# Shaping a nanobody against an EthD domain-containing protein

The target is an EthD domain-containing protein from Chloroflexota.

Target sequence, possibly one domain of the protein: MKLIALYKEPPDPAAFEKAYFNTHLPLIAKVPGLRRTAITRIRRTLVGDGYSLMAEMYFQDDEVFKAAMKSPEMEAAGDNLNSFADGLVTMMFGAE

Starting nanobody, numbered sequentially and not by an antibody scheme: QLQLQESGPGLVKPSETLSLTCTVSGGSIRDSGYYWSWIRQPPGKGLEWIGHIYANGNEDYNPSLKNRVTISVDTSKNQFSLKLSSVTAADTAVYYCAREDLFGDEEDSRGQGTLVTVSS

Modelled complex:
């Protein structure tokens, strides 16, 4: 199971990068049951809406994912994300 | 500990808009682990899912009702609401608000329900 976040090009890329990598990712690392995080820096969109960054957060199964989504650690990560990336994120989850 | 309470008019005239509010207590409408949903049961029939909303995110609706239904959230009041437009007698039902898990085909918590009658 994975949580996927796609980010549109931020109005201040340097500020976004600093907030994302220095604060947001450490908060994500505290989420219970998180197996790994994969970060993709998107070079170019060929068709469809444009994005600059993709994050994938991997969980072992549905029950681990549900517990993670209910966790205070995920809430803290979400609140942090809203402080610098409001309006930029598209989020979804799915099976591997 | 989580409680869901429906409120709104019990009688609505045909062609008007049915409007209900669900007040959430013992939990937060912003909880990232849940959808917030409306369900109804017409007299003598099974439960019909109306739709749900993810916190301040996307809504999803029953295709048979999609053209007439809106679900919205007021995070400051810890409430979510249902509007169903252009009602007919077929919309007479007990209406429930509920909390669904992210994979849930079923609610994990449901209000007591409120009867809404559509009648002249």
């Amino acid at each position: 199971m994975k949580l996927i976040a796609l980010y549109k090009e931020p109005p201040d890329p340097a500020a976004f990068e600093k907030a994302y990598f220095n604060t947001h990712l450490p908060l994500i690392a505290k989420v219970p049951g998180l197996r790994r995080t994969a970060i993709t820096r998107i070079r170019r969109t060929l068709v469809g809406d444009g994005y600059s960054l993709m994050a994938e957060m991997y969980f072992q199964d549905d029950e681990v994912f549900k517990a993670a989504m209910k966790s205070p650690e995920m809430e803290a990560a979400g609140d942090n994300l809203n402080s610098f990336a409001d309006g930029l994120v598209t989020m979804m989850f799915g099976a591997e | 500990q989580l409680q869901l309470q429906e409120s709104g008019p019990g009688l609505v005239k045909p062609s008007e808009t049915l409007s209900l509010t669900c007040t959430v207590s013992g939990g937060s409408i912003r909880d990232s682990g849940y959808y917030w949903s409306w369900i109804r049961q017409p007299p003598g029939k099974g439960l019909e899912w109306i739709g749900h909303i993810y916190a301040n995110g996307n809504e999803d609706y029953n295709p048979s009702l999609k053209n007439r239904v809106t679900i919205s959230v007021d995070t400051s009041k810890n409430q979510f609401s249902l509007k169903l437009s252009s009602v007919t007698a077929a919309d007479t039902a007990v209406y429930y608000c509920a909390r669904e898990d992210l994979f849930g085909d079923e609610e994990d918590s449901r209000g007591q329900g409120t009867l809404v009658t559509v009648s002249s």

Every structure here is computed, and every verdict on binding is a prediction drawn from that model, not a measurement.

## Step 1: D31S+N56Y

Is predicted binding worse or better with D31S+N56Y? Better. In the binder's CDR2, Asn56 has no lasting contact, whereas the longer Tyr56 hydrogen-bonds to target Asp79 and rests against target Asn82. In CDR1, position 31 only grazes the target either way, but serine removes a negative charge near target Glu75. Either replacement could be responsible, and the pair becomes the working design.

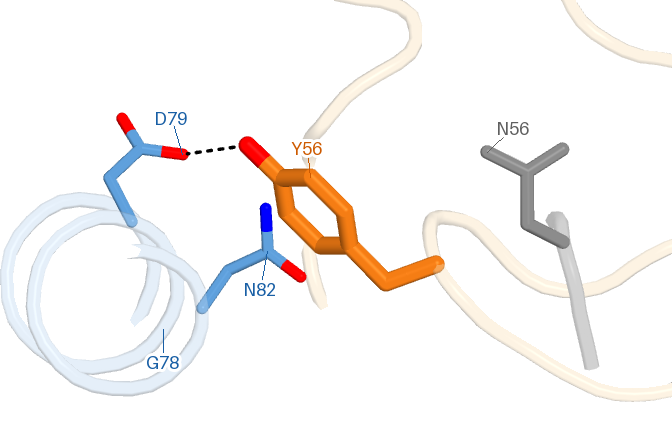
N56Y beside target Gly78, Asp79 and Asn82, with the old side chain gray, the new one orange and target residues blue. Throughout, dashed lines are the polar contacts of just the one model drawn; some don't hold up in repeat predictions, and the text doesn't count them.

## Step 2: R30K+S32F

So if I introduce R30K+S32F, does predicted binding go down? No, it holds steady. In CDR1, Arg30 lies against target Glu75 and Asp79 and forms salt bridges with them, while Lys30 keeps only the bridge to Asp79. Binder Phe32 reaches beyond target Met69 to Met74, Glu75, Gly78 and Met91, though binder Tyr56 leaves target Asn82. Gains and losses may cancel, and the working design stays as it is.

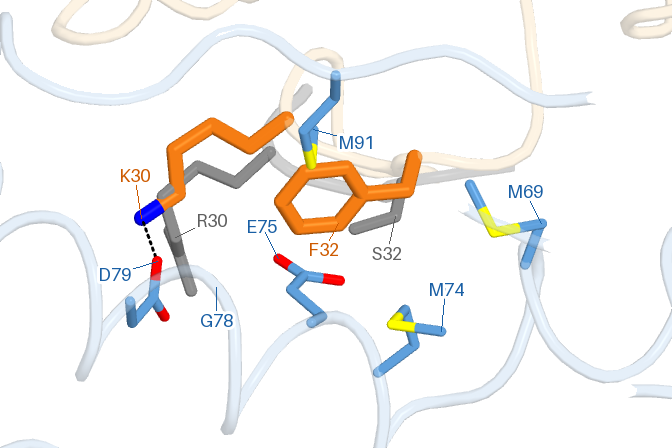
R30K+S32F among target Met69, Met74, Glu75, Gly78, Asp79 and Met91.

## Step 3: F103L

True or false: relative to the working design, F103L is predicted to favor binding? False; it is expected to disfavor it. Phe103 in CDR3 sits among target Met1, Asp62, Phe65, Lys66 and Phe93. Leucine is also hydrophobic but loses Phe65, suggesting that the ring fills this aromatic patch better. The binder keeps Phe103.

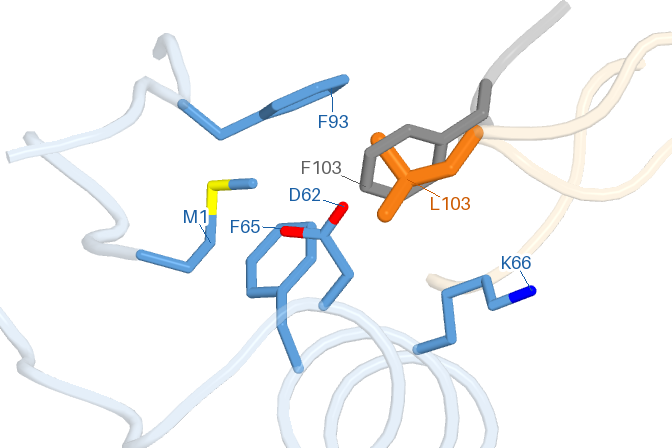
F103L with target Met1, Asp62, Phe65, Lys66 and Phe93.

## Step 4: S31Y+Y34Q

Is modelled binding worse or better with S31Y+Y34Q? Far worse. In the working design's CDR1, Ser31 brushes the target and Tyr34 lies against target Lys70, a natural pairing of a flat ring with lysine's long carbon chain. The variant cannot be placed reliably on the target, so there are no new contacts to show which replacement does the damage. Neither is kept.

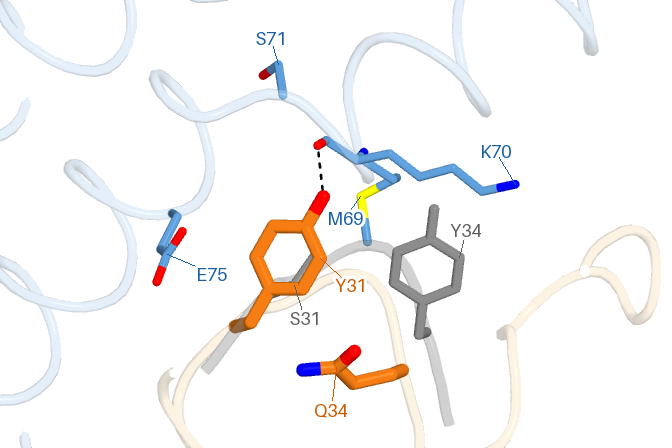
S31Y+Y34Q near target Met69, Lys70, Ser71 and Glu75.

## Step 5: Y34L+L102H

If I introduce Y34L+L102H, does predicted binding go down? Yes, it drops sharply. The binder gives up the ring that meets target Lys70, and in CDR3 a polar histidine replaces the leucine that touches target Met69 and Phe93. Either could spoil nonpolar packing, but the model yields no trustworthy arrangement to inspect. The pair is set aside.

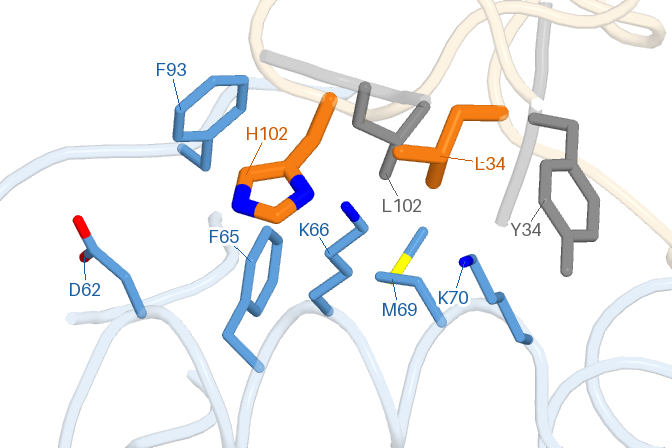
Y34L+L102H with target Phe65, Lys66, Met69, Lys70 and Phe93.

## Step 6: S31Y

True or false: S31Y alone would favor binding in the model? False; it would disfavor it. Binder Ser31 skims target Met69, Lys70 and Glu75, while the much larger tyrosine skims only Glu75. A salt bridge appears between binder Asp101 and target Lys66, so the contacts do not readily explain the decline. It is milder than in step 4, which suggests that Y34Q adds harm there. The binder retains Ser31.

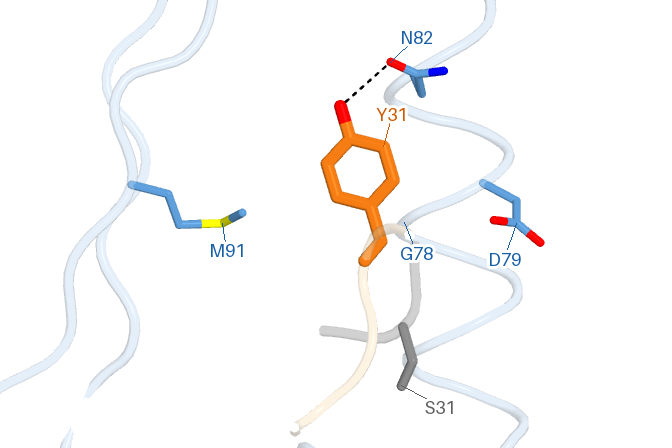
S31Y, with the old binder laid onto the new pose, near target Gly78, Asp79, Asn82 and Met91.

## Step 7: S32Y+Y56N

Is binding expected to be worse or better with S32Y+Y56N? Neither; it is about unchanged. At binder position 32, tyrosine exchanges serine's contact with target Met69 for Met74, Gly78 and Met91. Returning binder position 56 to asparagine gives up target Asp79 and Asn82. A ring gained in one loop may offset a ring lost in another, and the working design stands.

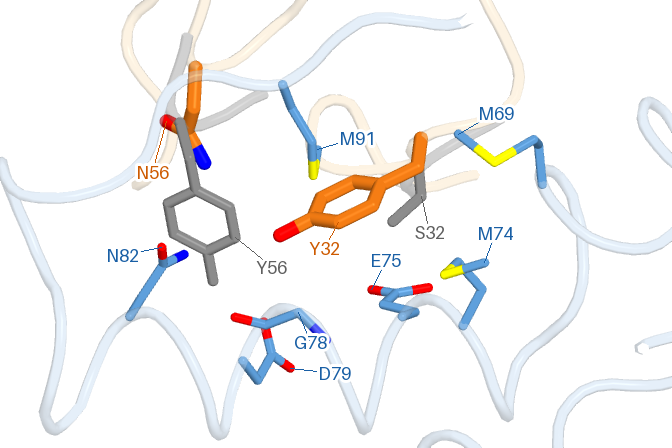
S32Y+Y56N with target Met69, Met74, Gly78, Asp79, Asn82 and Met91.

## Step 8: G33M

So if I introduce G33M, does computed binding go down? Yes, by a large margin. Gly33 in CDR1 forms a backbone-to-backbone hydrogen bond with target Met69. Lacking a side chain, glycine allows close approach and unusual backbone angles, and methionine probably interferes with one or the other. The variant has no dependable placement to confirm this, and the glycine stays.

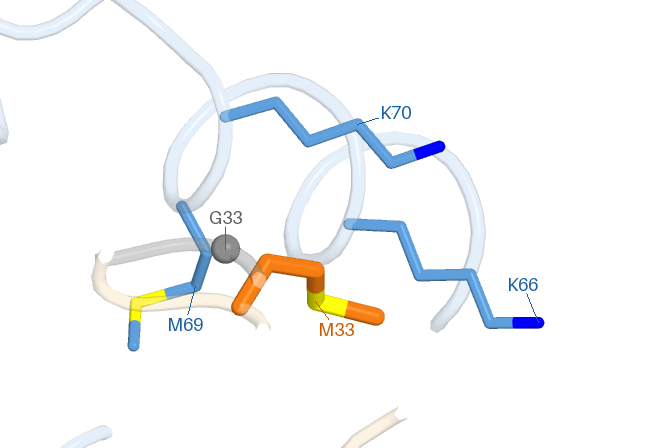
G33M beside target Lys66, Met69 and Lys70.

## Step 9: Y56L+L102I

True or false: Y56L+L102I would improve predicted binding over the working design? False; it would be essentially unaffected. Binder Leu56 loses tyrosine's hold on target Asp79 and Asn82, while binder Ile102 keeps target Phe93 and trades Met69 for Phe65. Elsewhere, binder Asp101 gains a salt bridge to target Lys66, and binder Ser28 loses its hydrogen bond to target Glu75. The tie could hide opposing effects, and neither replacement is adopted here.

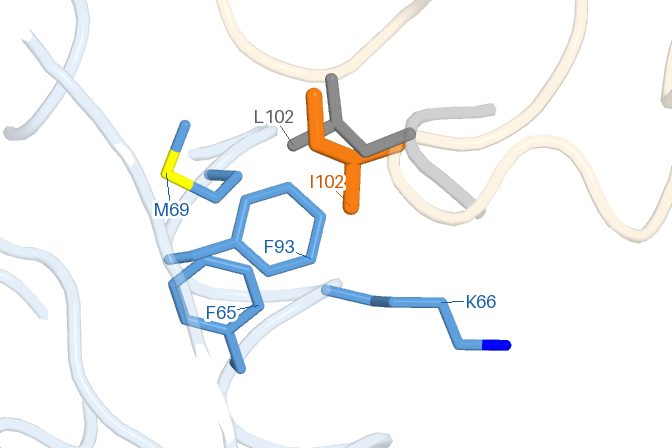
L102I with target Phe65, Lys66, Met69 and Phe93.

## Step 10: S28D+Y34Q

Is predicted binding worse or better with S28D+Y34Q? Much worse. Ser28 in CDR1 hydrogen-bonds to target Glu75, so aspartate would put like charges together, and glutamine again removes the binder's ring from target Lys70. Both explanations are plausible, but the modelled complex is too uncertain to separate them. The working design is unchanged.

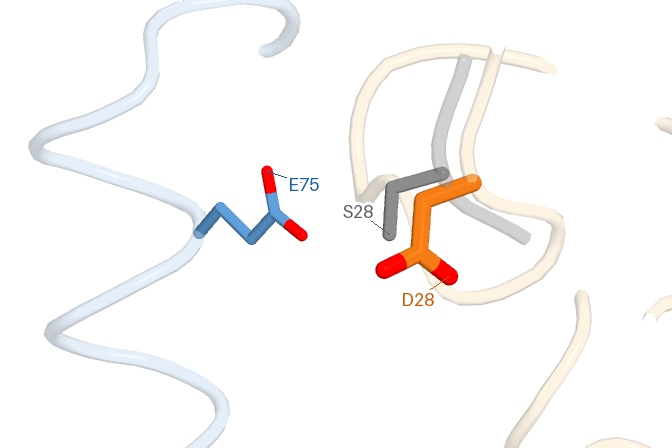
S28D beside target Glu75.

## Step 11: L102I+F103V

If I introduce L102I+F103V, does modelled binding go down? No, it goes up. Binder Ile102 meets target Met69 and Phe93 just as leucine does. Binder Val103 lets go of target Met1 and Asp62 but holds Phe65, Lys66 and Phe93, and binder Ser32 gains a backbone-to-backbone hydrogen bond with target Met69. The reshaped CDR3 may seat more snugly on the hydrophobic patch. Both replacements enter the working design.

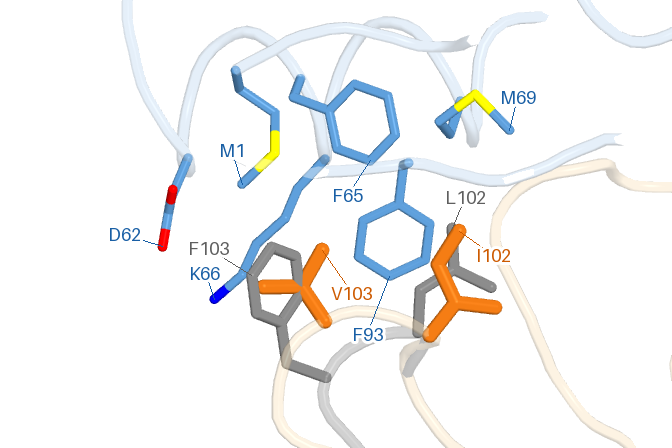
L102I+F103V among target Met1, Asp62, Phe65, Lys66, Met69 and Phe93.

## Step 12: I102L+V103I

True or false: relative to this new working design, I102L+V103I is predicted to favor binding? False; it is predicted to weaken it. Binder Leu102 has the same partners as isoleucine, and binder Ile103 even adds target Asp62. The visible loss is in CDR1, where Arg30 gives up its salt bridge to target Glu75 and its packing against Glu75 and Asp79. Side-chain shape in CDR3 may influence how the other loop sits. The pair is dropped.

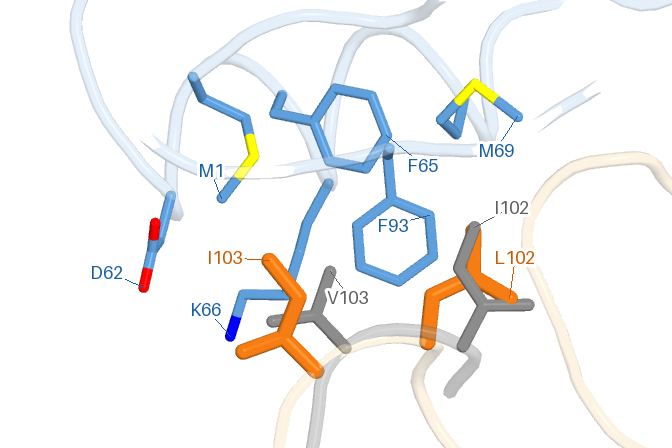
I102L+V103I with target Asp62, Phe65, Lys66, Met69 and Phe93.

## Step 13: Y56E+V103T

Is computed binding worse or better with Y56E+V103T? Worse. Binder Glu56 finds no stable partner, perhaps because target Asp79 repels it. Binder Thr103 is close to valine in size but polar, and it keeps target Lys66 while losing Phe65 and Phe93. Binder Ser28 and Arg30 also lose target Glu75. The blame cannot be divided, and neither replacement goes forward.

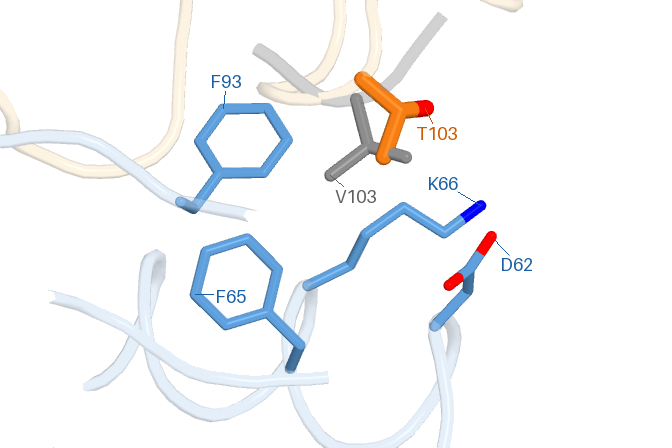
V103T near target Asp62, Phe65, Lys66 and Phe93.

## Step 14: S32G+Y56P

So if I introduce S32G+Y56P, does predicted binding go down? Yes, it drops. Binder Ser32 rests on target Met69 and hydrogen-bonds to it through the backbone, whereas glycine only brushes Met69 and Lys70. Binder Pro56 offers nothing in place of tyrosine's contacts with target Asp79 and Asn82. Glycine may also loosen CDR1, and proline may distort CDR2. Both are discarded.

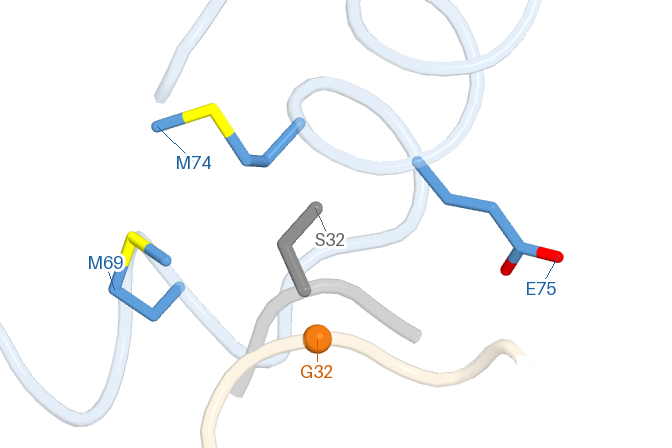
S32G beside target Met69, Met74 and Glu75.

## Step 15: V103F

True or false: V103F would favor binding in the model? True. Binder Phe103 touches target Phe65, Lys66 and Phe93, as valine does, and binder Ser32 loses its backbone bond to target Met69, so the partners alone do not explain the gain. A larger aromatic surface probably fills the patch more fully. V103F is carried forward. The working design now differs from that of step 1 only by L102I, so isoleucine earns credit of its own.

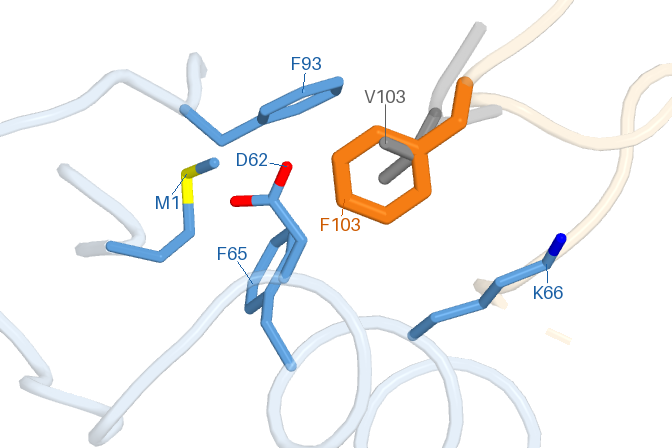
V103F among target Met1, Asp62, Phe65, Lys66 and Phe93.

## Step 16: D101Y

Is binding predicted to be worse or better with D101Y? Worse. Asp101 in CDR3 forms a salt bridge with target Lys70. Tyrosine still leans against that lysine but cannot pair with its charge, which suggests that this position benefits more from an acid than from bulk. The replacement is not kept.

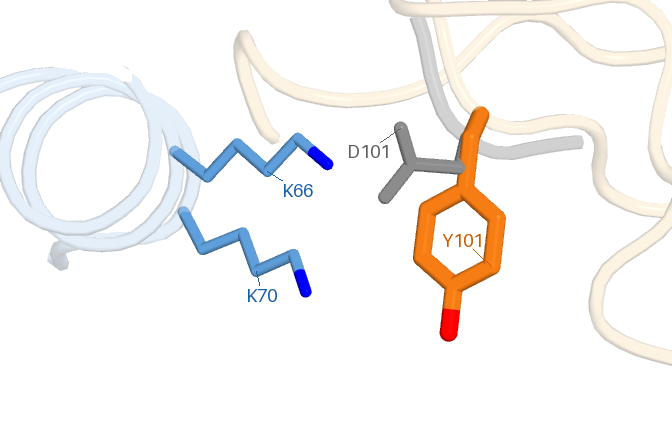
D101Y beside target Lys66 and Lys70.

## Step 17: D101E+E106T

If I introduce D101E+E106T, does expected binding go down? No, it goes up. Binder Glu101 preserves the salt bridge to target Lys70, and its extra length may allow a more comfortable geometry. Further along CDR3, position 106 has no persistent target contact before or after, though threonine removes a negative charge. The contacts do not reveal which replacement helps, and both join the working design.

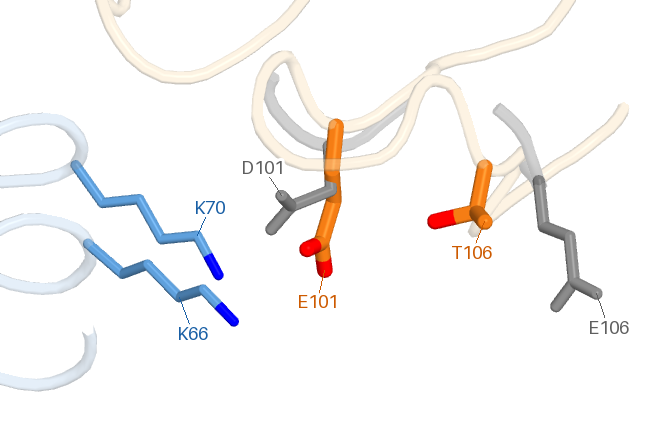
D101E+E106T with target Lys66 and Lys70.

## Step 18: S32W+Y54V

True or false: relative to the working design, S32W+Y54V would strengthen predicted binding? False; it would weaken it. Binder Trp32 keeps target Met69, adds a backbone hydrogen bond to it and reaches Met74 and Gly78. In CDR2, Val54 loses tyrosine's faint touch on target Met69. These contacts do not account for the decline; tryptophan may be crowded, or binder Tyr54 may support the loops. Neither replacement is retained.

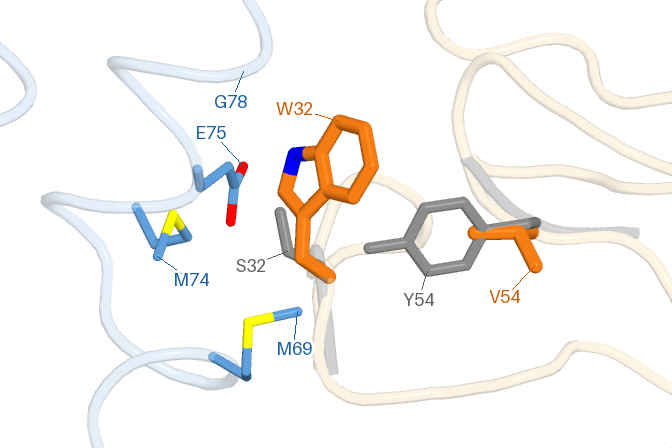
S32W+Y54V near target Met69, Met74, Glu75 and Gly78.

## Step 19: R30E+I102L

Is modelled binding worse or better with R30E+I102L? Far worse. Binder Arg30 pairs with target Glu75 and Asp79, whereas glutamate makes no lasting contact and is probably repelled. The hydrogen bonds from binder Ser28 and Tyr56 to those acids vanish too. Binder Leu102 keeps target Met69 and Phe93, but earlier steps favor isoleucine, so it may share the blame. Both replacements are rejected.

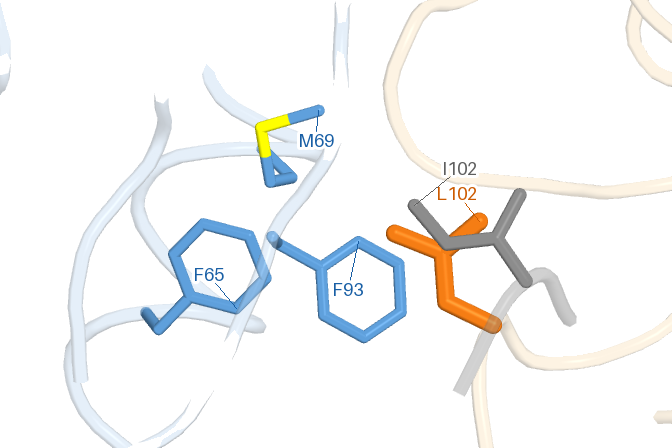
I102L beside target Phe65, Met69 and Phe93.

## What this target wants from a binder

The best design overall is the working design from step 17. It carries D31S+N56Y+D101E+L102I+E106T, has a confidently modelled interface and is predicted to bind far better than the start.

Its sequence: QLQLQESGPGLVKPSETLSLTCTVSGGSIRSSGYYWSWIRQPPGKGLEWIGHIYAYGNEDYNPSLKNRVTISVDTSKNQFSLKLSSVTAADTAVYYCAREEIFGDTEDSRGQGTLVTVSS

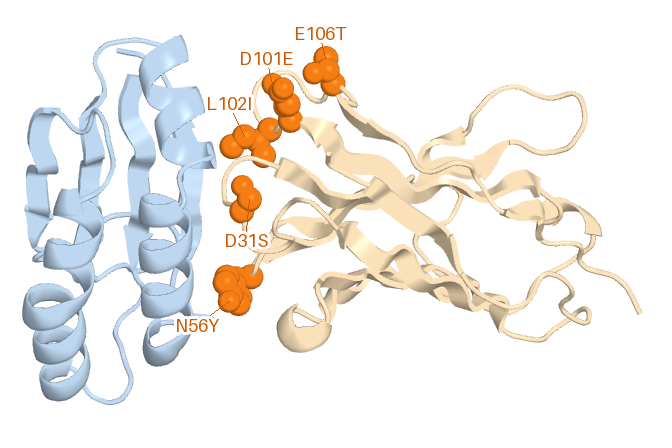
The whole final complex, with the target pale blue, the binder pale orange and side chains that differ from the start as orange spheres.

The predictions favor hydrophobic CDR3 residues against target Phe65 and Met69, on a helix, and Phe93, on a strand. Isoleucine at binder position 102 and phenylalanine at 103 make the best pair tried, and variants with a polar residue at either position fare worse, though always alongside another replacement. Target Lys70 is best served by an acid at binder position 101 and the ring of binder Tyr34.

Target Glu75 and Asp79 call for positive charge and hydrogen-bond donors, which the models supply through binder Arg30, Ser28 and Tyr56. None of these is varied alone, so their individual worth is inferred. Binder position 32 is more permissive, accepting phenylalanine or tyrosine in paired replacements without net gain.

For predicted binding, keep glycine at binder position 33, where the backbone meets target Met69, and a small residue at 31. Avoid removing binder Tyr34, avoid facing the target's acids with more acids, and do not assume that a side chain touching more of the target makes a better design.